# Side-chain changes in a minibinder against a clostridial DUF3783 protein

An isoleucine stands out on one helix of the target, a DUF3783 domain-containing protein from Clostridia. Its branched, nonpolar side chain lies next to a serine and a leucine, about one turn from an asparagine.

Target sequence: MEVNMSFDRLDIKDNTTKEGRACIIICNLGGKELKTVKNCASILGIRDQIVLYSKNGDSIIKDILENNINSECEEGRREKAIIFNALSQAKINLLIENLRRLRMNNVLKAVVTDTSINWSINEVISNLVAERTAINNGNFTDQHEK

Starting sequence of the 72-residue helical minibinder: DDEIIKLFIKAFGSKGEPLPEAMIEAFVALNRLQMEDEEKAIKVTEKLIEKFKDNEEMRKPLESALENLKSQ

Predicted structure:
Amino acid sequence: MEVNMSFDRLDIKDNTTKEGRACIIICNLGGKELKTVKNCASILGIRDQIVLYSKNGDSIIKDILENNINSECEEGRREKAIIFNALSQAKINLLIENLRRLRMNNVLKAVVTDTSINWSINEVISNLVAERTAINNGNFTDQHEK
Amino acid sequence: DDEIIKLFIKAFGSKGEPLPEAMIEAFVALNRLQMEDEEKAIKVTEKLIEKFKDNEEMRKPLESALENLKSQ
């Protein structure tokens, strides 16, 4: 799926408090791409940014959010990804649109859910790749676009 | 760059709610400058911080962005 989020309405006033650690987990980005994502996130007030690489692929999202990060994965996924936790829909939508307009279309995107919080980074990325492959092989699916 | 400052004023300078498309335009323009000319981006961000000094909701993210630019 392209980003499963609609860009219909934006409210940059963060009047809605989300439970949990408001952060992004940035996977497998370096150089100018990493700097771009960090700056886009910072200007949107997303200061809590966790930068991970393939060696961290066995880390479970829940553990990452508690600062318990595994660094011993030898065969971690290398696809570029950004994982959003406990952020308002408006901030997520703004960040994604900024990245799209900056031509950063090769970055997978996911929101932490009650299901995925128990997954490793590798599992999250694998699922995102499978979703993108399904979209590319068939249609823009009716799979829950909005 | 003066155009970027104008975009931010358009998006955030009124007392009403920020304009979503104008916000995106402003952020994209600043981020594009950051990618092209970091020294200019620092200067523009400093000007934006001064322009929005009384708007904490804008000043704090801009200060964070400036800190990020200078540390790298």

All structures and effects on binding described here were predicted by computation, and none was measured in an experiment. Each design was made from, and compared with, the best design up to that point, called the parent.

## Binder helices 2 and 4 and the loops

The combination of I24A in helix 2 and N68F in helix 4 was predicted to be harmful. It trimmed a branched nonpolar side chain to a methyl group and replaced a small amide with an aromatic ring. Neither this design nor the starting one could be placed reliably on the target, so contacts could not explain the result. The starting design remained the parent.

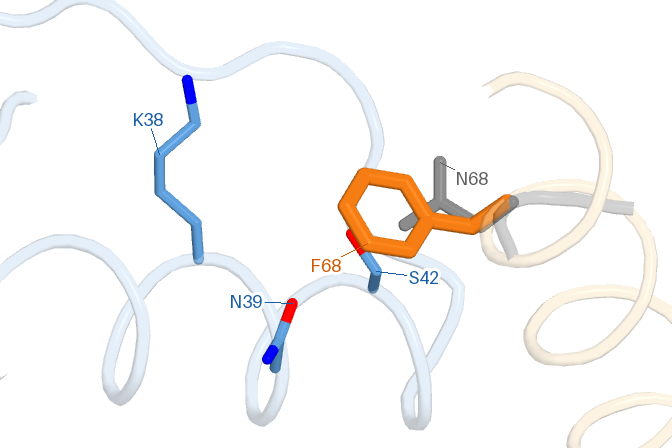
N68F near target Lys38, Asn39 and Ser42, with the old binder laid onto the new pose, the old side chain in gray, the new one in orange and target residues in blue. Only one of the repeated predictions is pictured each time, with dashes for its possible hydrogen bonds; the text counts only contacts that most of the models share.

Two loop mutations, L19S and Q72N, were together predicted to improve binding. The binder now adopted a defined position on the target, although neither its Ser19 nor its Asn72 made a lasting contact there. Serine may suit a solvent-facing loop better than leucine, but the individual effects were not separated. Both mutations were carried forward.

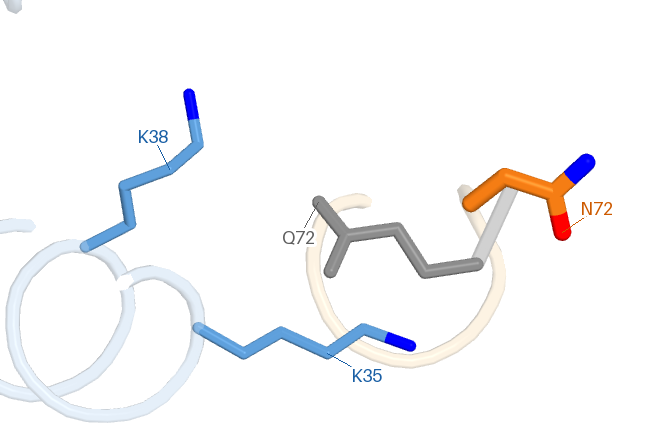
Q72N, shown with target Lys35 and Lys38.

E21D, in helix 2, was predicted to be harmless. Binder Glu21 had formed a salt bridge with target Arg101, whereas aspartate, with the same charge but one methylene less reach, had no persistent partner. The bridge therefore appeared to contribute little, as is common for charge pairs exposed to water. The parent was kept.

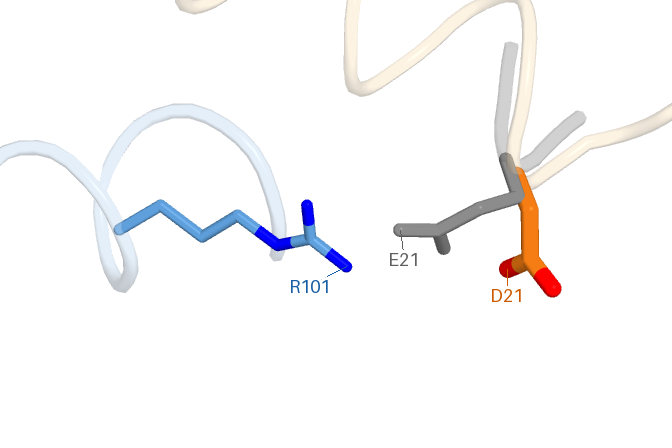
E21D, shown with target Arg101.

With P18I in a loop and A65I in helix 4, the modelled interface deteriorated. In the parent, Pro18 had no regular contact with the target, and Ala65 only grazed target Asn39, Ser42 and Ile43. The new design could not be positioned with confidence and was set aside. Losing proline's restraint on the loop or adding a β-branched residue at the interface could each have been responsible.

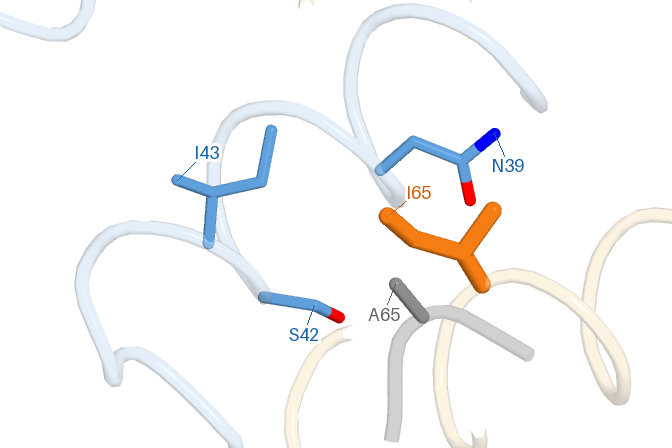
A65I beside target Asn39, Ser42 and Ile43.

## Binder helix 4 along the target stretch from Lys38 to Arg47

M35Q in helix 2 and N68S in helix 4 left predicted binding essentially unchanged. Binder Met35 had rested against target Leu102, and binder Asn68 against target Lys38. Their replacements formed hydrogen bonds instead, the glutamine to target Thr36 and the serine to target Asn39, while binder Ala65 settled against target Ile43. These gains may have balanced the lost packing. Neither mutation was retained.

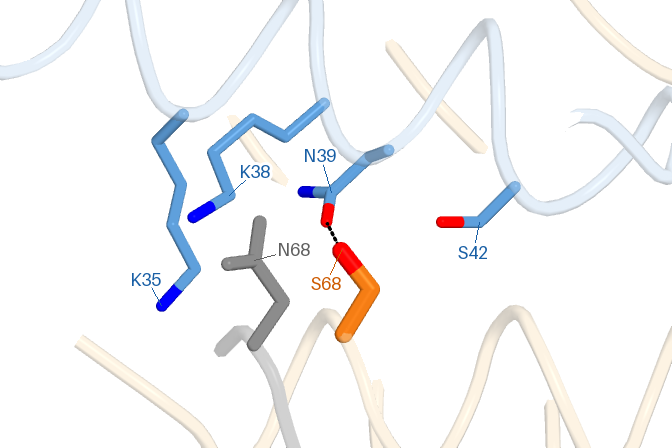
N68S with target Lys35, Lys38, Asn39 and Ser42.

The loop mutation N55W, paired with N68H, was predicted to impair binding severely. Binder Asn55 had made no sustained contact, while Asn68 had lain against target Lys38. With aromatic rings at both positions, no reliable binding geometry emerged, and the design was dropped. Position 68 was the likelier cause because it faced the target, although the tryptophan could also have disturbed its loop.

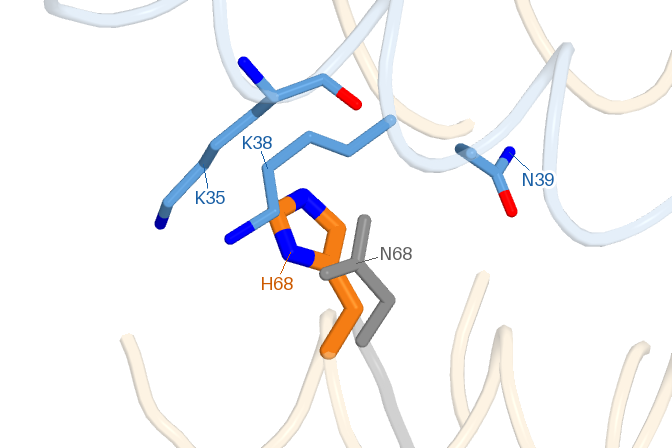
N68H with target Lys35, Lys38 and Asn39.

When M35Q was combined with N68R, the modelled interface deteriorated sharply. The parent's packing on target Leu102 and Lys38 gave way to an uncertain placement of the whole binder. Since M35Q had been tolerated alongside Ser68, the difference pointed to the arginine. Its long, positive side chain may have been crowded or repelled near target Lys38. The parent stayed in place.

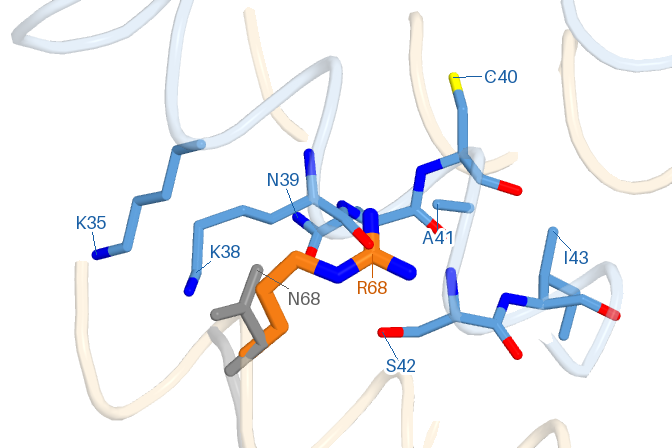
N68R, with the variant laid onto the parent's pose, near target Lys35 and the stretch from Lys38 to Ile43.

P61N, in helix 4, was predicted to improve binding greatly. Binder Asn61 preserved the proline's packing on target Ile43 and added a hydrogen bond to target Arg47. That arginine also gained a salt bridge with binder Glu57 and packing from binder Lys60, although binder Leu62 lost contact with target Ile43.

Proline lacks both the backbone NH that a regular helix uses and a polar side chain. Asparagine may therefore have relaxed the local helix while helping to hold the arginine against it. This design became the parent.

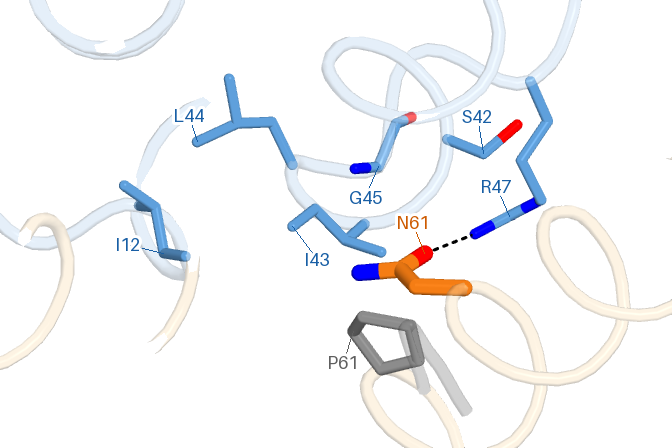
P61N among target Ile12, Ser42, Ile43, Leu44, Gly45 and Arg47.

## Around target Asn39 and Ile43

A65H, one turn further along helix 4, was predicted to be harmful. Binder Ala65 had lightly brushed target Asn39, Ser42 and Ile43. Histidine packed on Asn39, and binder Leu62 regained its contact with target Ile43, so the contacts alone did not account for the decline. A rigid, polar ring may have been costly to accommodate here. Alanine was kept.

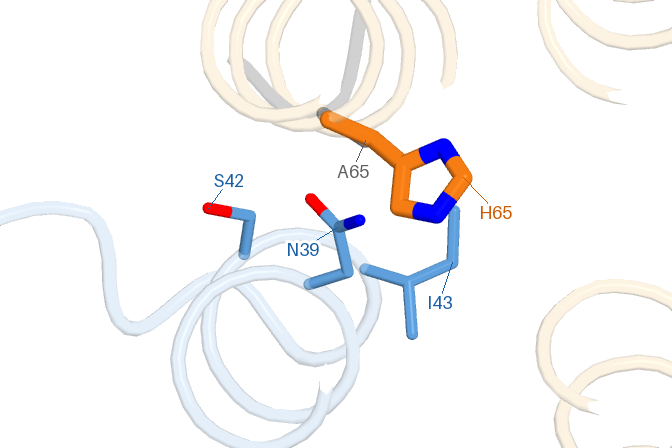
A65H beside target Asn39, Ser42 and Ile43.

The modelled interface neither improved nor deteriorated with Q34Y in helix 2 and K60M in helix 4. Binder Tyr34 still lay against target Asn39 but lacked glutamine's hydrogen bond to it. Binder Met60 packed on target Arg47 as lysine had, suggesting that this contact relied on the length of the side chain more than its charge. A backbone hydrogen bond also appeared from binder Val28 to target Asn98. The pair was not carried forward.

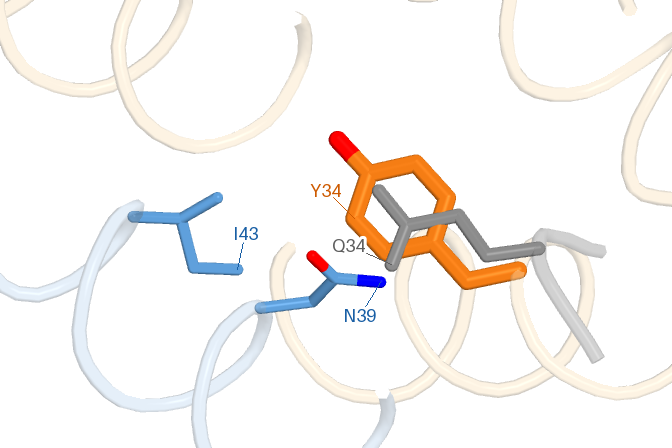
Q34Y with target Asn39 and Ile43.

L30K in helix 2 and E38D in helix 3 were jointly predicted to impair binding. Binder Lys30 kept leucine's contact with target Ile43 and added a hydrogen bond to target Asn39, while binder Asp38 preserved the salt bridge with target Lys35. Elsewhere in the binder, Phe27 gained packing on target Asn98, but Asn31 parted from target Cys40 and Asn68 lost its hydrogen bond to target Asn39. A charge placed beside the nonpolar Ile43 was a plausible cost, though the shorter acid could not be excluded. Both mutations were discarded.

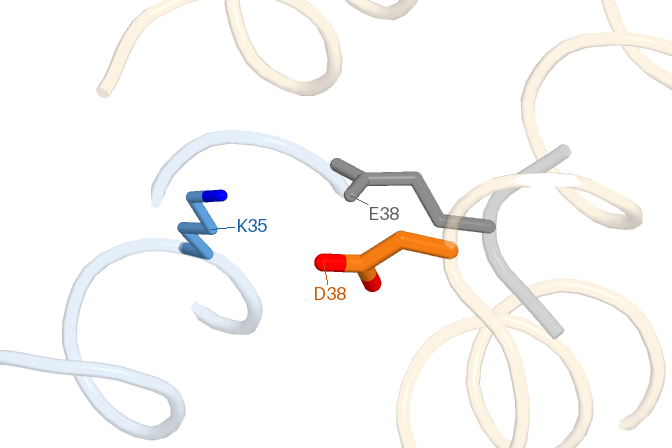
E38D, shown with target Lys35.

Together, N31M in helix 2 and A65L in helix 4 were predicted to be harmless. Binder Met31 retained asparagine's contacts with target Cys40 and Leu102 and also reached Asn39. Binder Leu65 packed on target Asn39 and Ile43, which alanine had only skimmed, and binder Phe8 and Leu62 also closed onto Ile43. This broader packing brought no net advantage, and the parent was unchanged.

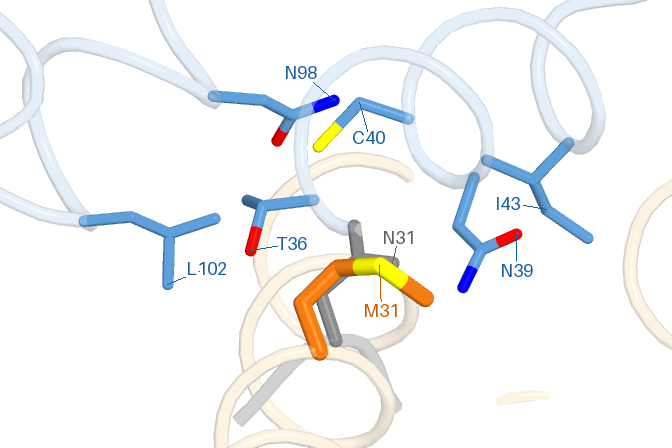
N31M among target Thr36, Asn39, Cys40, Ile43, Asn98 and Leu102.

On its own, A65L made no appreciable difference to predicted binding. The leucine leaned on target Asn39 and binder Phe8 met target Ile43, while binder Asn31 lost contact with target Cys40. Because leucine was tolerated where histidine had not been, shape or polarity seemed to matter more at position 65 than bulk alone. The parent kept its alanine.

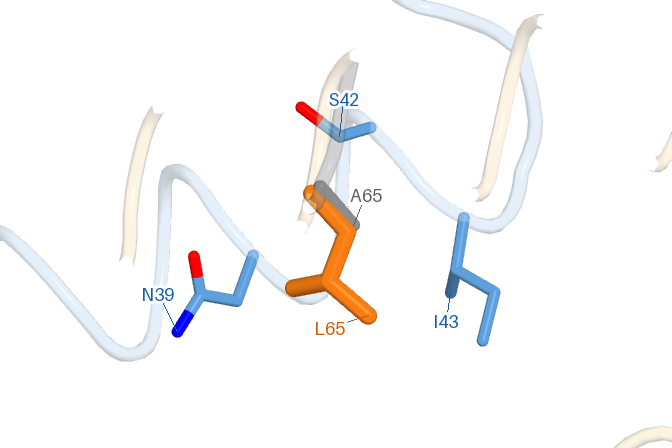
A65L beside target Asn39, Ser42 and Ile43.

## The polar edge at target Ser42 and Arg47

M35I in helix 2, combined with N61H in helix 4, was predicted to be very harmful. Binder Ile35 touched target Lys32 and Thr36 in place of Leu102. Binder His61 lay across target Ile43, Leu44 and Gly45 but made no hydrogen bond to Arg47. Binder Glu57 and Lys60 also lost that arginine, and binder Ser64 lost its hydrogen bond to target Ser42.

A new hydrogen bond from binder Asn31 to target Asn98 evidently did not compensate. The losses clustered around position 61, which implicated the histidine without isolating it. The design was not kept.

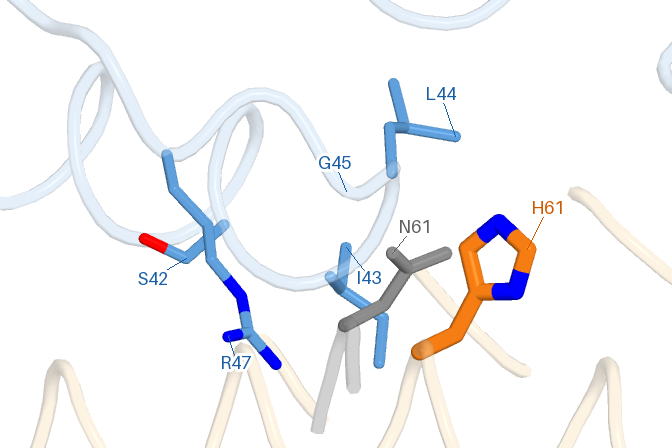
N61H with target Ser42, Ile43, Leu44, Gly45 and Arg47.

With N68Y alone, the modelled interface deteriorated markedly. In this parent, Asn68 packed on target Lys38 and formed hydrogen bonds to target Asn39 and Ser42. Tyrosine lay against target Lys38, Ser42 and Gln49 without those bonds, and binder Glu57 and Lys60 again disengaged from target Arg47. The ring may have shifted helix 4 against the target, a reading consistent with the poor results of designs carrying phenylalanine, histidine or arginine here and with the tolerance of serine. Asparagine was retained.

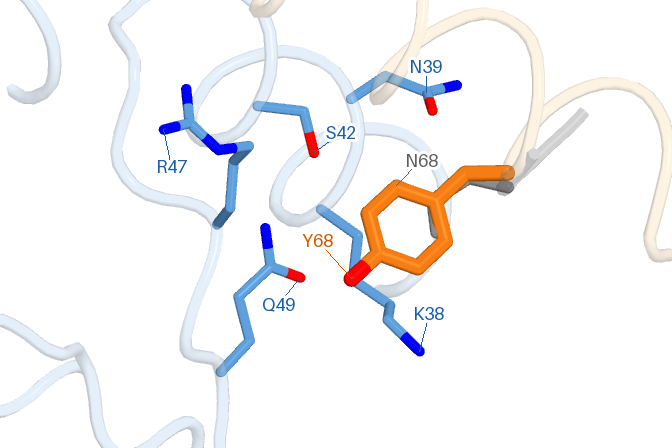
N68Y among target Lys38, Asn39, Ser42, Arg47 and Gln49.

## Binder helix 2 and the target surface around Asn98

F27I in helix 2 and N72Q at the C terminus were together predicted to improve binding substantially. Binder Phe27 had contacted target Ile43 and Leu44, and isoleucine kept these while adding target Cys40 and Asn98. Binder Phe8, Ile24 and Val28 gained packing on target Ile43, Asn98 and Leu102, respectively. In exchange, binder Asn31 left target Cys40, and target Asn39 lost packing from binder Gln34 and its hydrogen bond with binder Asn68.

Residue 72, now restored to the starting glutamine, had no stable target contact in either form. The likeliest explanation was that the smaller isoleucine let helix 2 seat more closely, although F27I was not tested alone. Both mutations passed into the new parent.

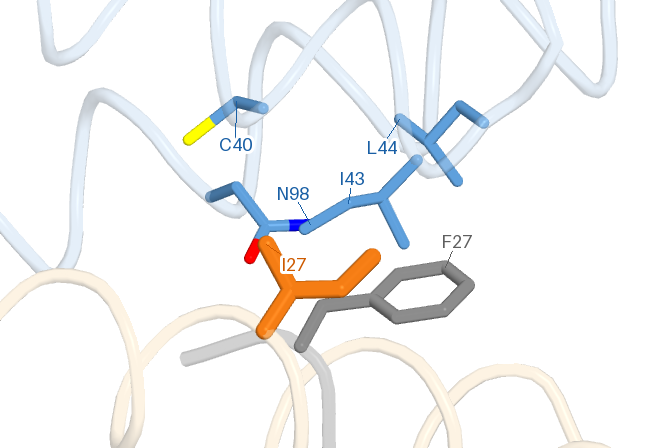
F27I among target Cys40, Ile43, Leu44 and Asn98.

V28A in helix 2 and L69S in helix 4 were predicted to be harmless as a pair. Binder Val28 had packed on target Asn98, Arg101 and Leu102, whereas alanine made only glancing contact with Asn98 and Leu102. Binder Arg32 also lost its hydrogen bond to the backbone of target Arg101. Binder Ser69 replaced leucine's packing on target Asn39 with a hydrogen bond. Either that bond offset the losses or they mattered little. The parent was retained.

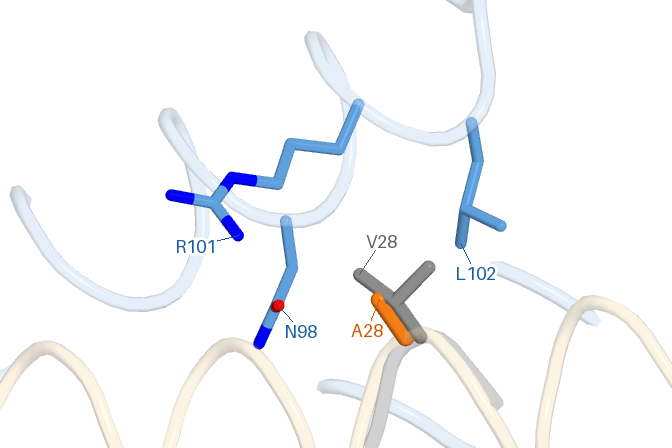
V28A with target Asn98, Arg101 and Leu102.

Two helix 2 mutations, I24T and M35I, left the modelled interface about as favorable as before. Binder Ile24 had spanned target Leu94, Glu97, Asn98 and Arg101. Threonine packed only on Asn98 and Arg101, but it added a hydrogen bond to Asn98. Binder Ile35 kept the backbone hydrogen bond to target Lys32 while giving up methionine's packing on target Thr36 and Leu102, which thus seemed dispensable in this setting. Neither mutation was adopted.

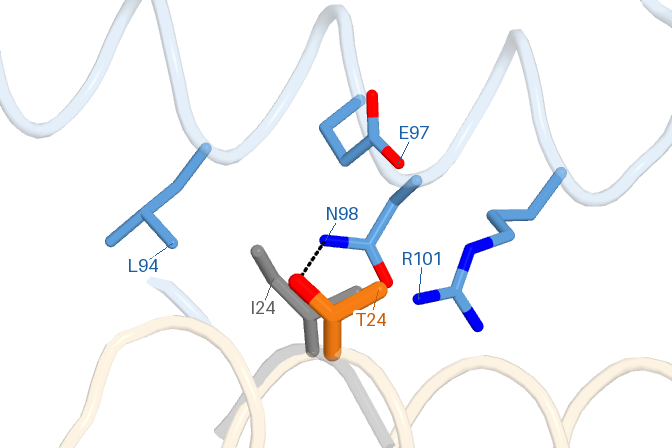
I24T with target Leu94, Glu97, Asn98 and Arg101.

Pairing I24T with the loop mutation S19P was predicted neither to improve nor to impair binding. Binder residue 19 made no consistent target contact as serine or as proline. Binder Thr24 again traded packing on target Leu94 and Glu97 for a hydrogen bond to target Asn98, suggesting that this partly polar patch accepted a β-branched residue of either polarity. The parent was not replaced.

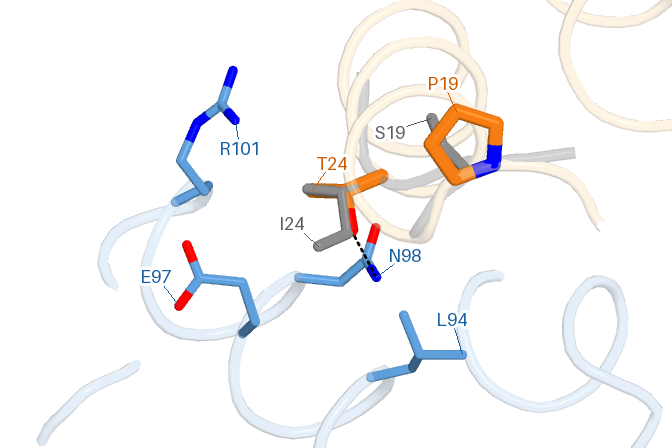
I24T and S19P, shown with target Leu94, Glu97, Asn98 and Arg101.

## The interface as a whole

The best design overall was the one produced by F27I and N72Q. It differed from the start by L19S, F27I and P61N, had a confidently modelled interface, and was predicted to bind far better.

Its sequence: DDEIIKLFIKAFGSKGEPSPEAMIEAIVALNRLQMEDEEKAIKVTEKLIEKFKDNEEMRKNLESALENLKSQ

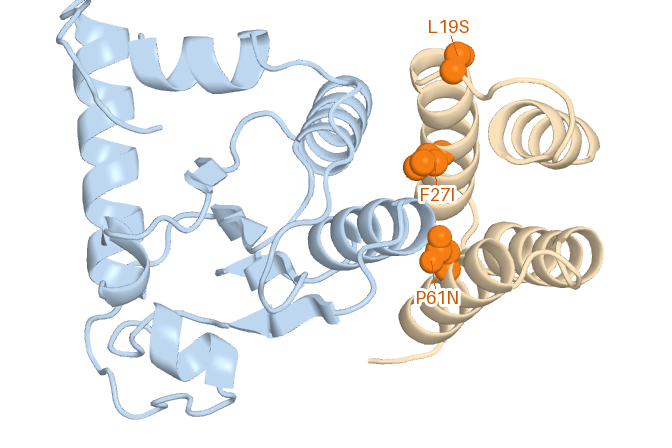
The whole complex, with the target in pale blue, the binder in pale orange and the side chains that differ from the start as orange spheres.

The predictions favored a nonpolar center around target Ile43, covered by binder Phe8, Phe12 and Ile27, with a compact aliphatic residue apparently preferable to an aromatic ring at position 27. Binder Ile24, Val28, Asn31 and Met35 extended the packing across the target surface from Leu94 to Leu102. These outer positions were more forgiving, as each was changed in a design that matched its parent. Binder Gln34 and Leu69 met target Asn39, and binder Glu38 supplied an acidic partner for target Lys35.

Along helix 4, the predictions favored small polar side chains: asparagine at 61 for target Ile43 and Arg47, serine at 64 for target Ser42, and asparagine or serine at 68. Binder Glu57 and a long side chain at 60 completed the contacts with target Arg47. They disfavored proline and probably histidine at 61, histidine at 65, large side chains at 68 and possibly a charge at 30. Extra packing alone did not reliably improve predicted binding, and designs that gave up the polar contacts with target Ser42 and Arg47 fared much worse.